The target was a CYTH domain-containing protein from Gemmatimonadota, possibly one domain of a longer chain. Its site consisted of an alanine-rich helix spanning P142 to A151, with glutamates at 146 and 150, flanked by R156 and the stretches E21 to G24 and L119 to G121.

Target sequence: MREVELKAAVDDLAKRRRAIEAAGAVLSFEGKISDRRYDFASGELSGRDEVLRTRRYQSSASTRTYLDWKGPTEKNGAYKVREEITAPVEDFDSLEKILERLGLTLRWEIDREIAQYQLAGAIIRFETYPRMDVLVEVEGEPAIIEAAIEAVGLPRGTFTSERLPDFVKKFEDRTGVRAAMSDRELTGDYGLRDTAN

The starting binder, an 84-residue miniprotein, faced this site with its second and third helices: MPEDYSPAKREAVRALRREMERAKAEGEPGEDYAGVLRVILVQLNQGEPERAARLIRRFLALAENLPPERRRFLEAAYEVFASS

Predicted structure:
């Protein structure tokens, strides 16, 4: 199944959550997501437009960790599409050691609070970052995510296939304040982002 | 349902609700279609028929393997809500 994804900046999180709930969206996850991205020193994966990532989900009830690979980005009209392969990982510390031994290095950290909903075959995910705009992501088949977009109620034109860095740049340009995408960056430590460029 | 809807619009809203219930009764195969119909109905009940018509048109343009009878149904609904 080809996954299609669009993002928009959110004006009022509580309003938008109420809107999709009124349209029948059901909350499927609420909690913290911690993402870490890895690449070879050469940038080989990013050079092929691939992503190797670990993702940790932390709710009040459980913690789950996954290793993800994302293939090159394709556009299907106004939608963003890429293949995704996911494997659950019980021992995250051992996985990180294996990645290090293979020559993979940590390139990005992203920490966010998530409210994720299901609306029919679409996923609607609200993402709150340490210091950045709140975003909403809609994911699913093209015909279904158009209904999800309408349920959110933001102007259709605000939903784009742009990547997270584009939204970060827009925030920084608008506010004059450097975004913090991880707990580390919120403390002032931008070492990973500064060296990854 | 907004009280200022024409009889044709009111009948189309009722038809959309019946279509949604039929789709829900199919279980998983009908779940996506029923979900889209629910969003259309929410917009119509909020008095926004032009938004509902645009959603119907986008769904018709993007849906793959939509049964011909469902396509005809939605096309008829579109005509009702796109008209002034």
């Amino acid at each position: 199944m080809r996954e299609v994804e669009l993002k928009a900046a959110v004006d009022d999180l509580a309003k938008r959550r109420r809107a999709i709930e009124a349209a029948g969206a059901v909350l499927s996850f609420e909690g913290k997501i911690s993402d870490r991205r890895y690449d070879f020193a050469s940038g080989e994966l990013s050079g092929r437009d691939e992503v190797l990532r670990t993702r940790r989900y932390q709710s009040s009830a459980s913690t789950r960790t996954y290793l993800d690979w994302k293939g090159p980005t394709e556009k299907n009209g106004a939608y963003k599409v890429r293949e995704e392969i996911t494997a659950p990982v019980e021992d995250f510390d051992s996985l990180e050691k294996i990645l290090e031994r293979l020559g993979l290095t940590l390139r990005w950290e992203i920490d966010r609070e998530i409210a994720q909903y299901q609306l029919a075959g679409a996923i609607i995910r609200f993402e709150t970052y340490p210091r950045m705009d709140v975003l909403v992501e809609v994911e699913g088949e093209p015909a279904i995510i158009e209904a999800a977009i309408e349920a959110v109620g933001l102007p259709r034109g605000t939903f784009t296939s742009e990547r997270l860095p584009d939204f970060v740049k827009k925030f920084e340009d608008r506010t004059g304040v450097r975004a913090a995408m991880s707990d580390r960056e919120l403390t002032g430590d931008y070492g990973l982002r500064d060296t990854a460029n | 349902m907004p009280e200022d809807y024409s009889p044709a619009k009111r009948e189309a809203v009722r038809a959309l609700r019946r279509e949604m219930e039929r789709a829900k009764a199919e279980g998983e195969p009908g779940e996506d279609y029923a979900g889209v119909l629910r969003v259309i109905l929410v917009q119509l009940n909020q008095g926004e028929p032009e938004r509902a018509a645009r959603l119907i048109r986008r769904f018709l343009a993007l849906a793959e393997n939509l049964p011909p009878e469902r396509r005809r149904f939605l096309e008829a609904a579109y005509e009702v809500f796109a008209s002034s």

All structures and binding effects here were computed by a predictive model, not measured.

Trial 1 changed V to I at position 36 and L to R at position 62. Binder V36 had rested on target A147, and L62 on target Y79, P142, A143 and E146. The pair was expected to reduce affinity sharply. The model found no reliable binding arrangement, perhaps because a charged arginine suited the proline and alanine poorly, though isoleucine could also have crowded A147.

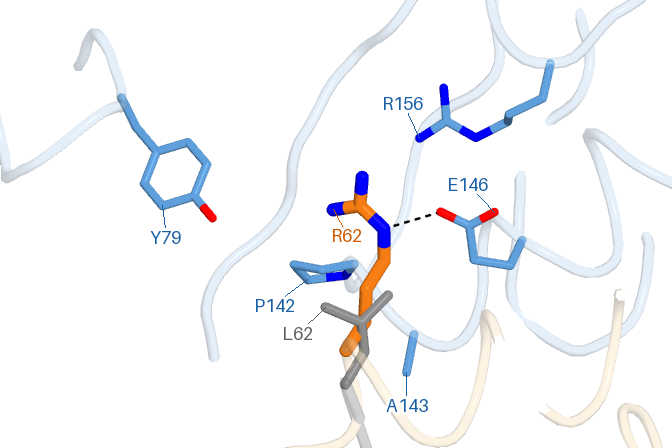
L to R at binder position 62, near target P142, A143 and E146, with the old side chain gray, the new one orange and target residues blue. These views use one predicted model apiece and draw its polar contacts as dashes; a bond that most other predictions lack is treated as absent in the text.

Trial 2 combined D to V at position 32 with L to N at position 62. D32 had hydrogen-bonded to the backbone of target G121 and touched I144, while L62 covered the patch around P142. By the model, this variant was less likely to bind. V32 kept I144 but lost the hydrogen bond, N62 reached only P142 and A143, and binder V36 left A147. Any of these losses could have contributed.

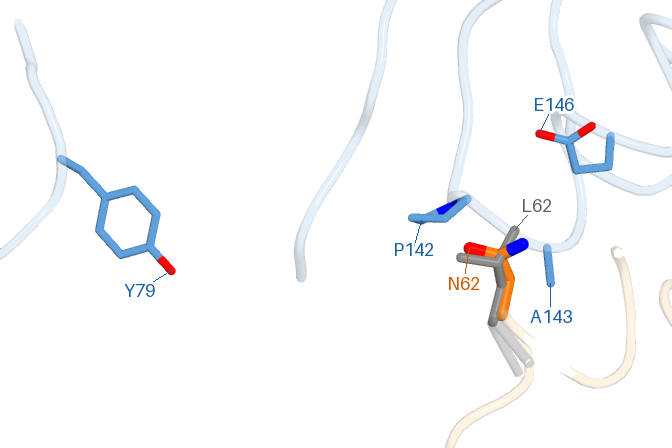
L to N at position 62, with target Y79, P142, A143 and E146.

Trial 3 made R to E at position 51 and L to M at position 55. R51 had formed a salt bridge with target E150 and a hydrogen bond to its backbone, and L55 had lain against E146, A147 and E150. These edits were predicted to be very harmful. No dependable complex emerged. Replacing an attraction to E150 with repulsion was a plausible cause, although methionine may have shared the blame.

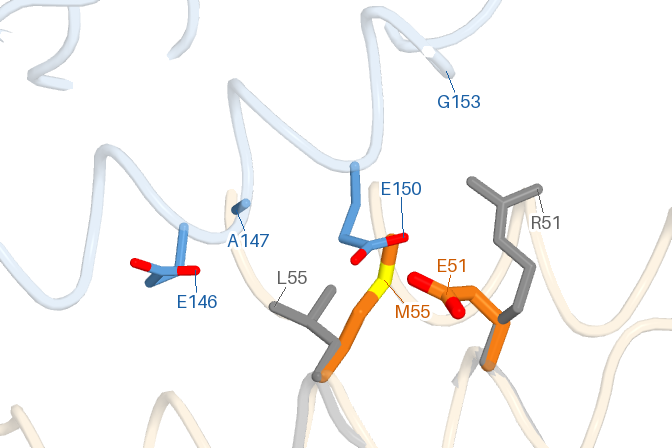
R to E at 51 and L to M at 55, laid onto the earlier pose beside target E146, A147 and E150.

Trial 4 also used L to M at position 55, over target A147, now with A to N at position 63, a loop residue that had only grazed target A143. Expected affinity fell steeply, and the binder's placement was uncertain. Since A63 had contributed little contact, flexible methionine may have been a poor substitute for branched leucine, but an effect on the loop remained possible.

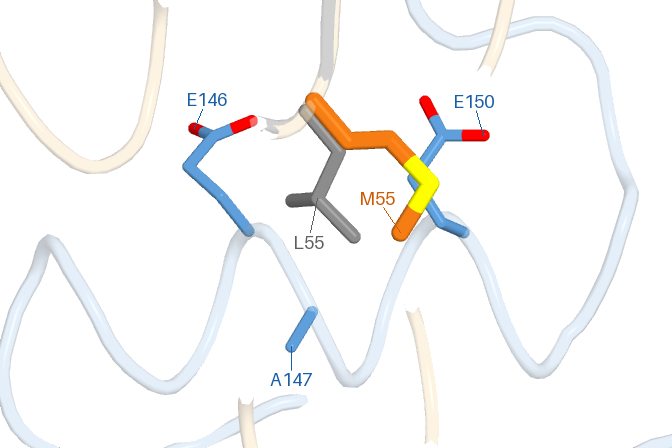
L to M at position 55, laid onto the earlier pose near target E146, A147 and E150.

In trial 5, the edits were R to Y at position 58 and F to M at position 59. R58 had formed salt bridges with target E146 and E150 while sitting near the like-charged R156, and F59 had touched A143. The model rated the variant less likely to bind and could not place it with confidence. Losing a positive charge beside the glutamates may have outweighed any relief near R156.

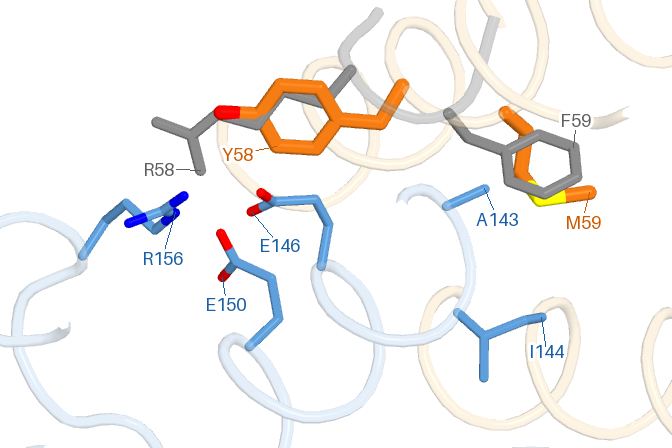
R to Y at 58 and F to M at 59, with target A143, E146, E150 and R156.

Trial 6 introduced V to I at position 39 and F to I at position 59. V39 had sat against target A147, E150 and A151, and F59 against A143. Together they were expected to enhance affinity, and both entered the working design. I39 kept the alanines and reached target L119 in place of E150, while I59 only brushed A143. Binder R38 gained a hydrogen bond to the backbone of target A22, R58 was no longer close to R156, and D32 left I144. The extra carbon at 39 may have filled a nonpolar gap, though neither edit was tested alone.

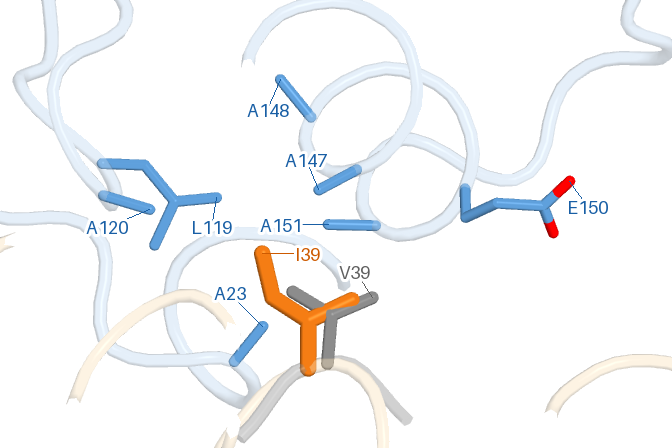
V to I at position 39, among target L119, A147, E150 and A151.

Trial 7 paired R to W at position 51 with L to A at position 55. The arginine had bridged to target E150, and the leucine had covered A147 and the neighboring glutamates. The prediction was that this would be severely harmful. No trustworthy pose resulted, probably because tryptophan could not replace the charge pair and alanine supplied too little packing surface.

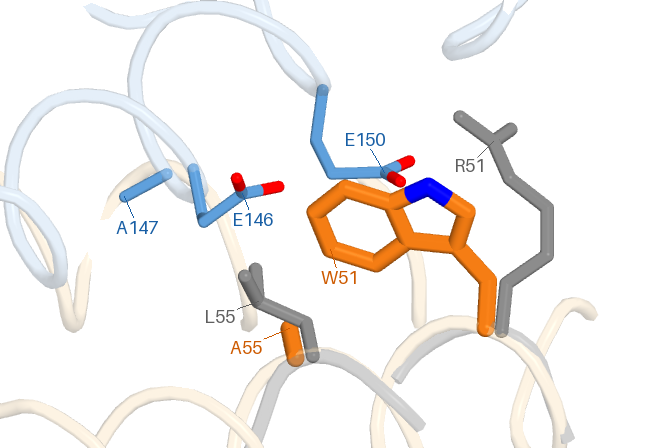
R to W at 51 and L to A at 55, laid onto the earlier pose by target E146, A147 and E150.

Trial 8 changed R to L at position 38 and E to L at position 64. R38 had hydrogen-bonded to the backbone of target A22 and A23 and lain along A23 and G24. E64, in a loop, had made a salt bridge with target R2. Binding became far less likely, by the model, which settled on no clear arrangement. Leucine could supply neither polar interaction, a likely reason for the drop.

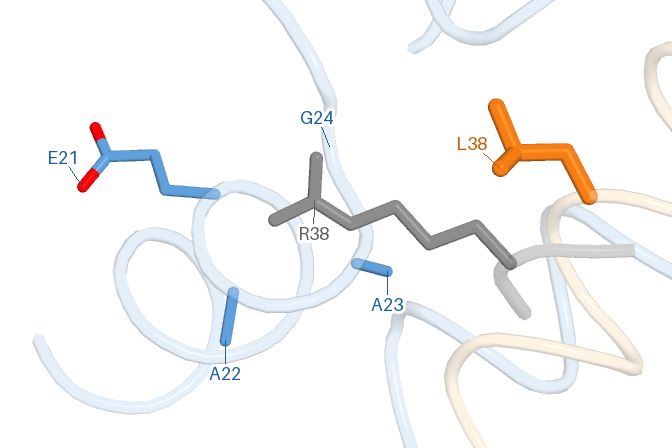
R to L at position 38, next to target E21 through G24.

Trial 9 tested Q to H at position 43 and L to Q at position 62. Q43 had hydrogen-bonded to target E150, and L62 had contacted P142, A143 and E146. A large reduction in affinity was expected. With no reliable complex to inspect, I could only infer that histidine missed glutamine's bonding geometry, or that position 62 disfavored a polar group.

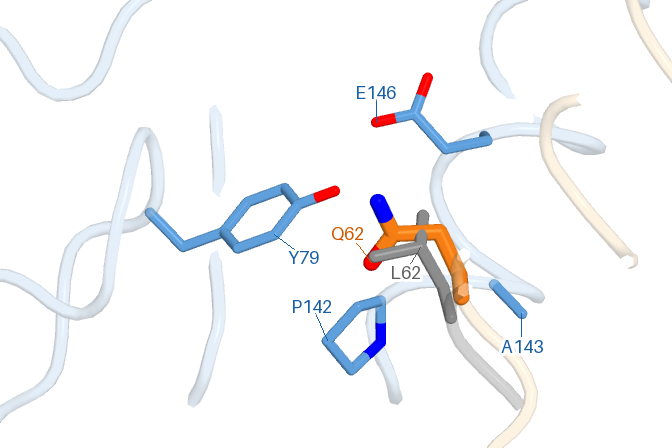
L to Q at position 62, facing target Y79, P142, A143 and E146.

Trial 10 made R to M at position 38 and R to M at position 51, whose arginines had engaged the target's A22 and A23 backbone and E150, respectively. The pair was predicted to be highly harmful, leaving the docking unresolved. Methionine retained much of arginine's length, which suggested that the charged, hydrogen-bonding tip mattered at one or both positions.

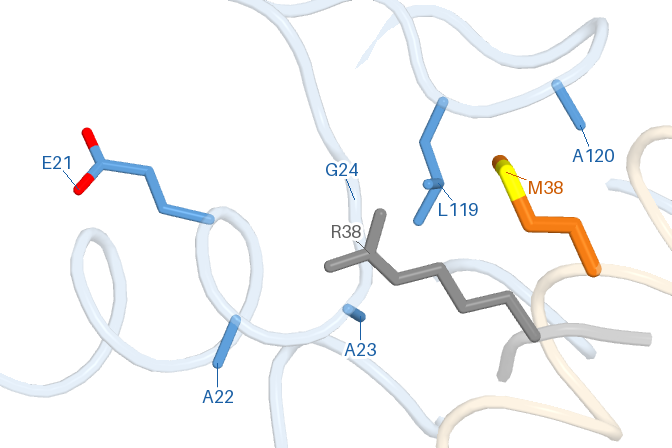
R to M at position 38, near target A22, A23 and G24.

Trial 11 combined L to F at position 62 with A to Q at position 63. L62 had packed against target P142, A143 and E146, with A63 just skimming A143. The model judged binding much less likely and gave no convincing pose. Phenylalanine was still hydrophobic, so its shape, or the longer neighbor at 63, may have been the difficulty.

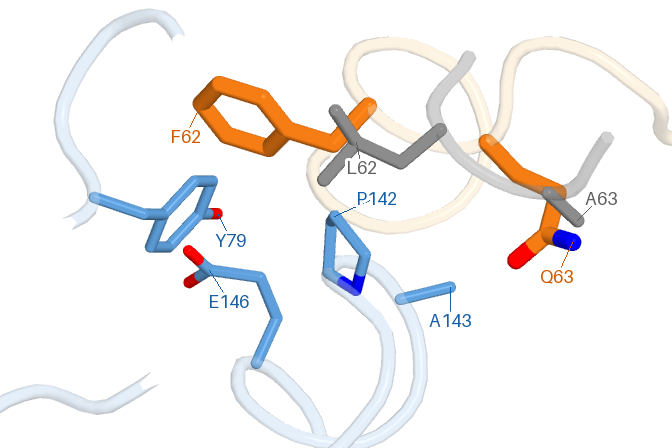
L to F at 62 and A to Q at 63, with target P142, A143 and E146.

Trial 12 brought D to H at position 32 and R to K at position 58. D32 had touched target A120 and G121 and bonded to the latter's backbone. R58 had leaned on E146 and bridged to E150. The edits were predicted to be helpful, and both joined the working design. H32 lay on A120 and G121 without the hydrogen bond. K58 bridged to E146 instead of E150, although it sat near R156, and binder L62 lost touch with E146. Removing a negative charge facing an acidic site might have helped, but the contacts alone did not explain the gain.

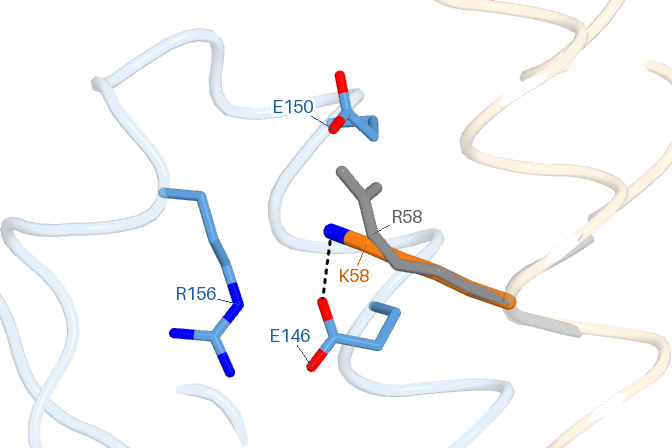
R to K at position 58, with target E146, E150 and R156.

Trial 13 changed H to A at position 32 and A to T at position 34. H32 had covered target A120 and G121, whereas A34 had no consistent target contact. This was expected to reduce affinity. A32 hardly reached the loop, T34 found no steady partner, and binder V42 lost contact with target A23. Diminished packing at 32 was a likely cause, though threonine could also have weakened the binder's helix.

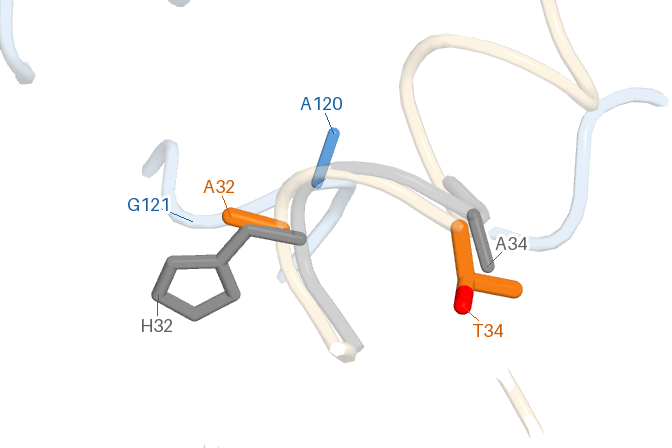
H to A at 32 and A to T at 34, near target A120 and G121.

Trial 14 took H to A at position 32, opposite target A120 and G121, together with L to F at position 62, which had touched P142 and A143. The predicted harm was large. A32 only grazed A120 and I144, yet F62 added contact with E146 and binder K58 gained a salt bridge to E150. Those additions did not account for the result, but the deeper fall than in trial 13 hinted that phenylalanine fitted poorly.

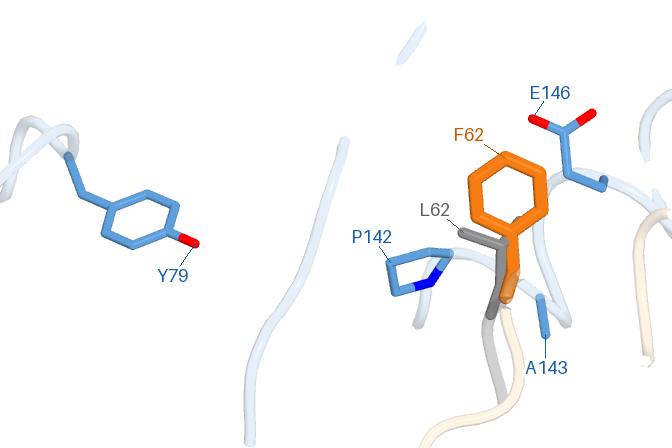
L to F at position 62, against target P142, A143 and E146.

Trial 15 made I to Y at position 39 and L to M at position 62. I39 had nestled among target L119, A147 and A151, and L62 against P142 and A143. By the model, the variant was far less likely to bind, and its position was uncertain. Tyrosine probably exceeded the space that had held valine and isoleucine, though methionine may have contributed.

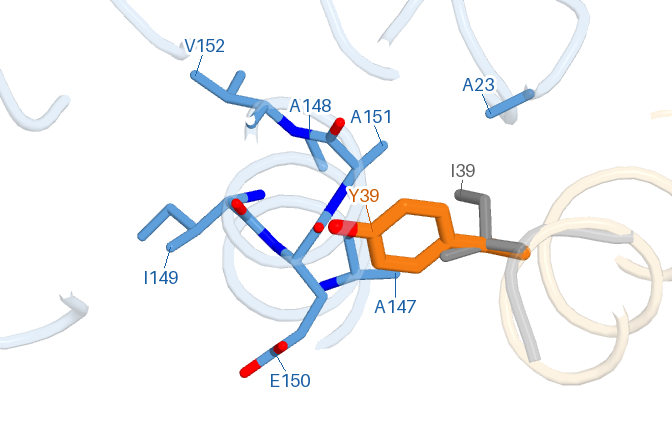
I to Y at position 39, laid onto the earlier pose near target A23, A147 and A151.

The best design overall came from trial 12. It carried H32, I39, K58 and I59, had a confidently modelled interface, and was predicted to be far more likely to bind than the start.

Final sequence: MPEDYSPAKREAVRALRREMERAKAEGEPGEHYAGVLRIILVQLNQGEPERAARLIRKILALAENLPPERRRFLEAAYEVFASS

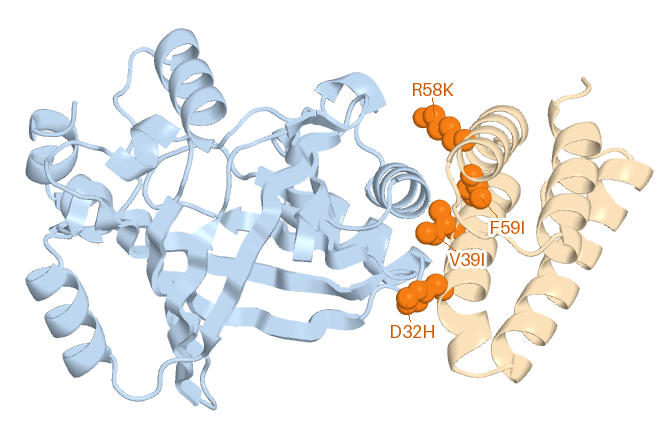
The whole final complex, with the target pale blue, the binder pale orange and the side chains that differ from the start as orange spheres.

For this target, the predictions favored branched hydrophobic binder residues over the alanine-rich helix: isoleucine at 39 against L119, A147 and A151, leucine at 55 against A147, and leucine at 62 against P142 and A143. Around them, they favored binder R51 and Q43 engaging target E150, a positive residue at 58 for E146, and R38 bonding to the backbone of A22. Binder H32 covered target A120 and G121, and V42 rested on A23. Since edits came in pairs, these preferences remained inferences. On that basis, the changes to avoid were removing the positive charge at 38, 51 or 58, shrinking 32 to alanine, putting a bulky aromatic at 39, and replacing the leucine at 55 or 62, even with another hydrophobic residue.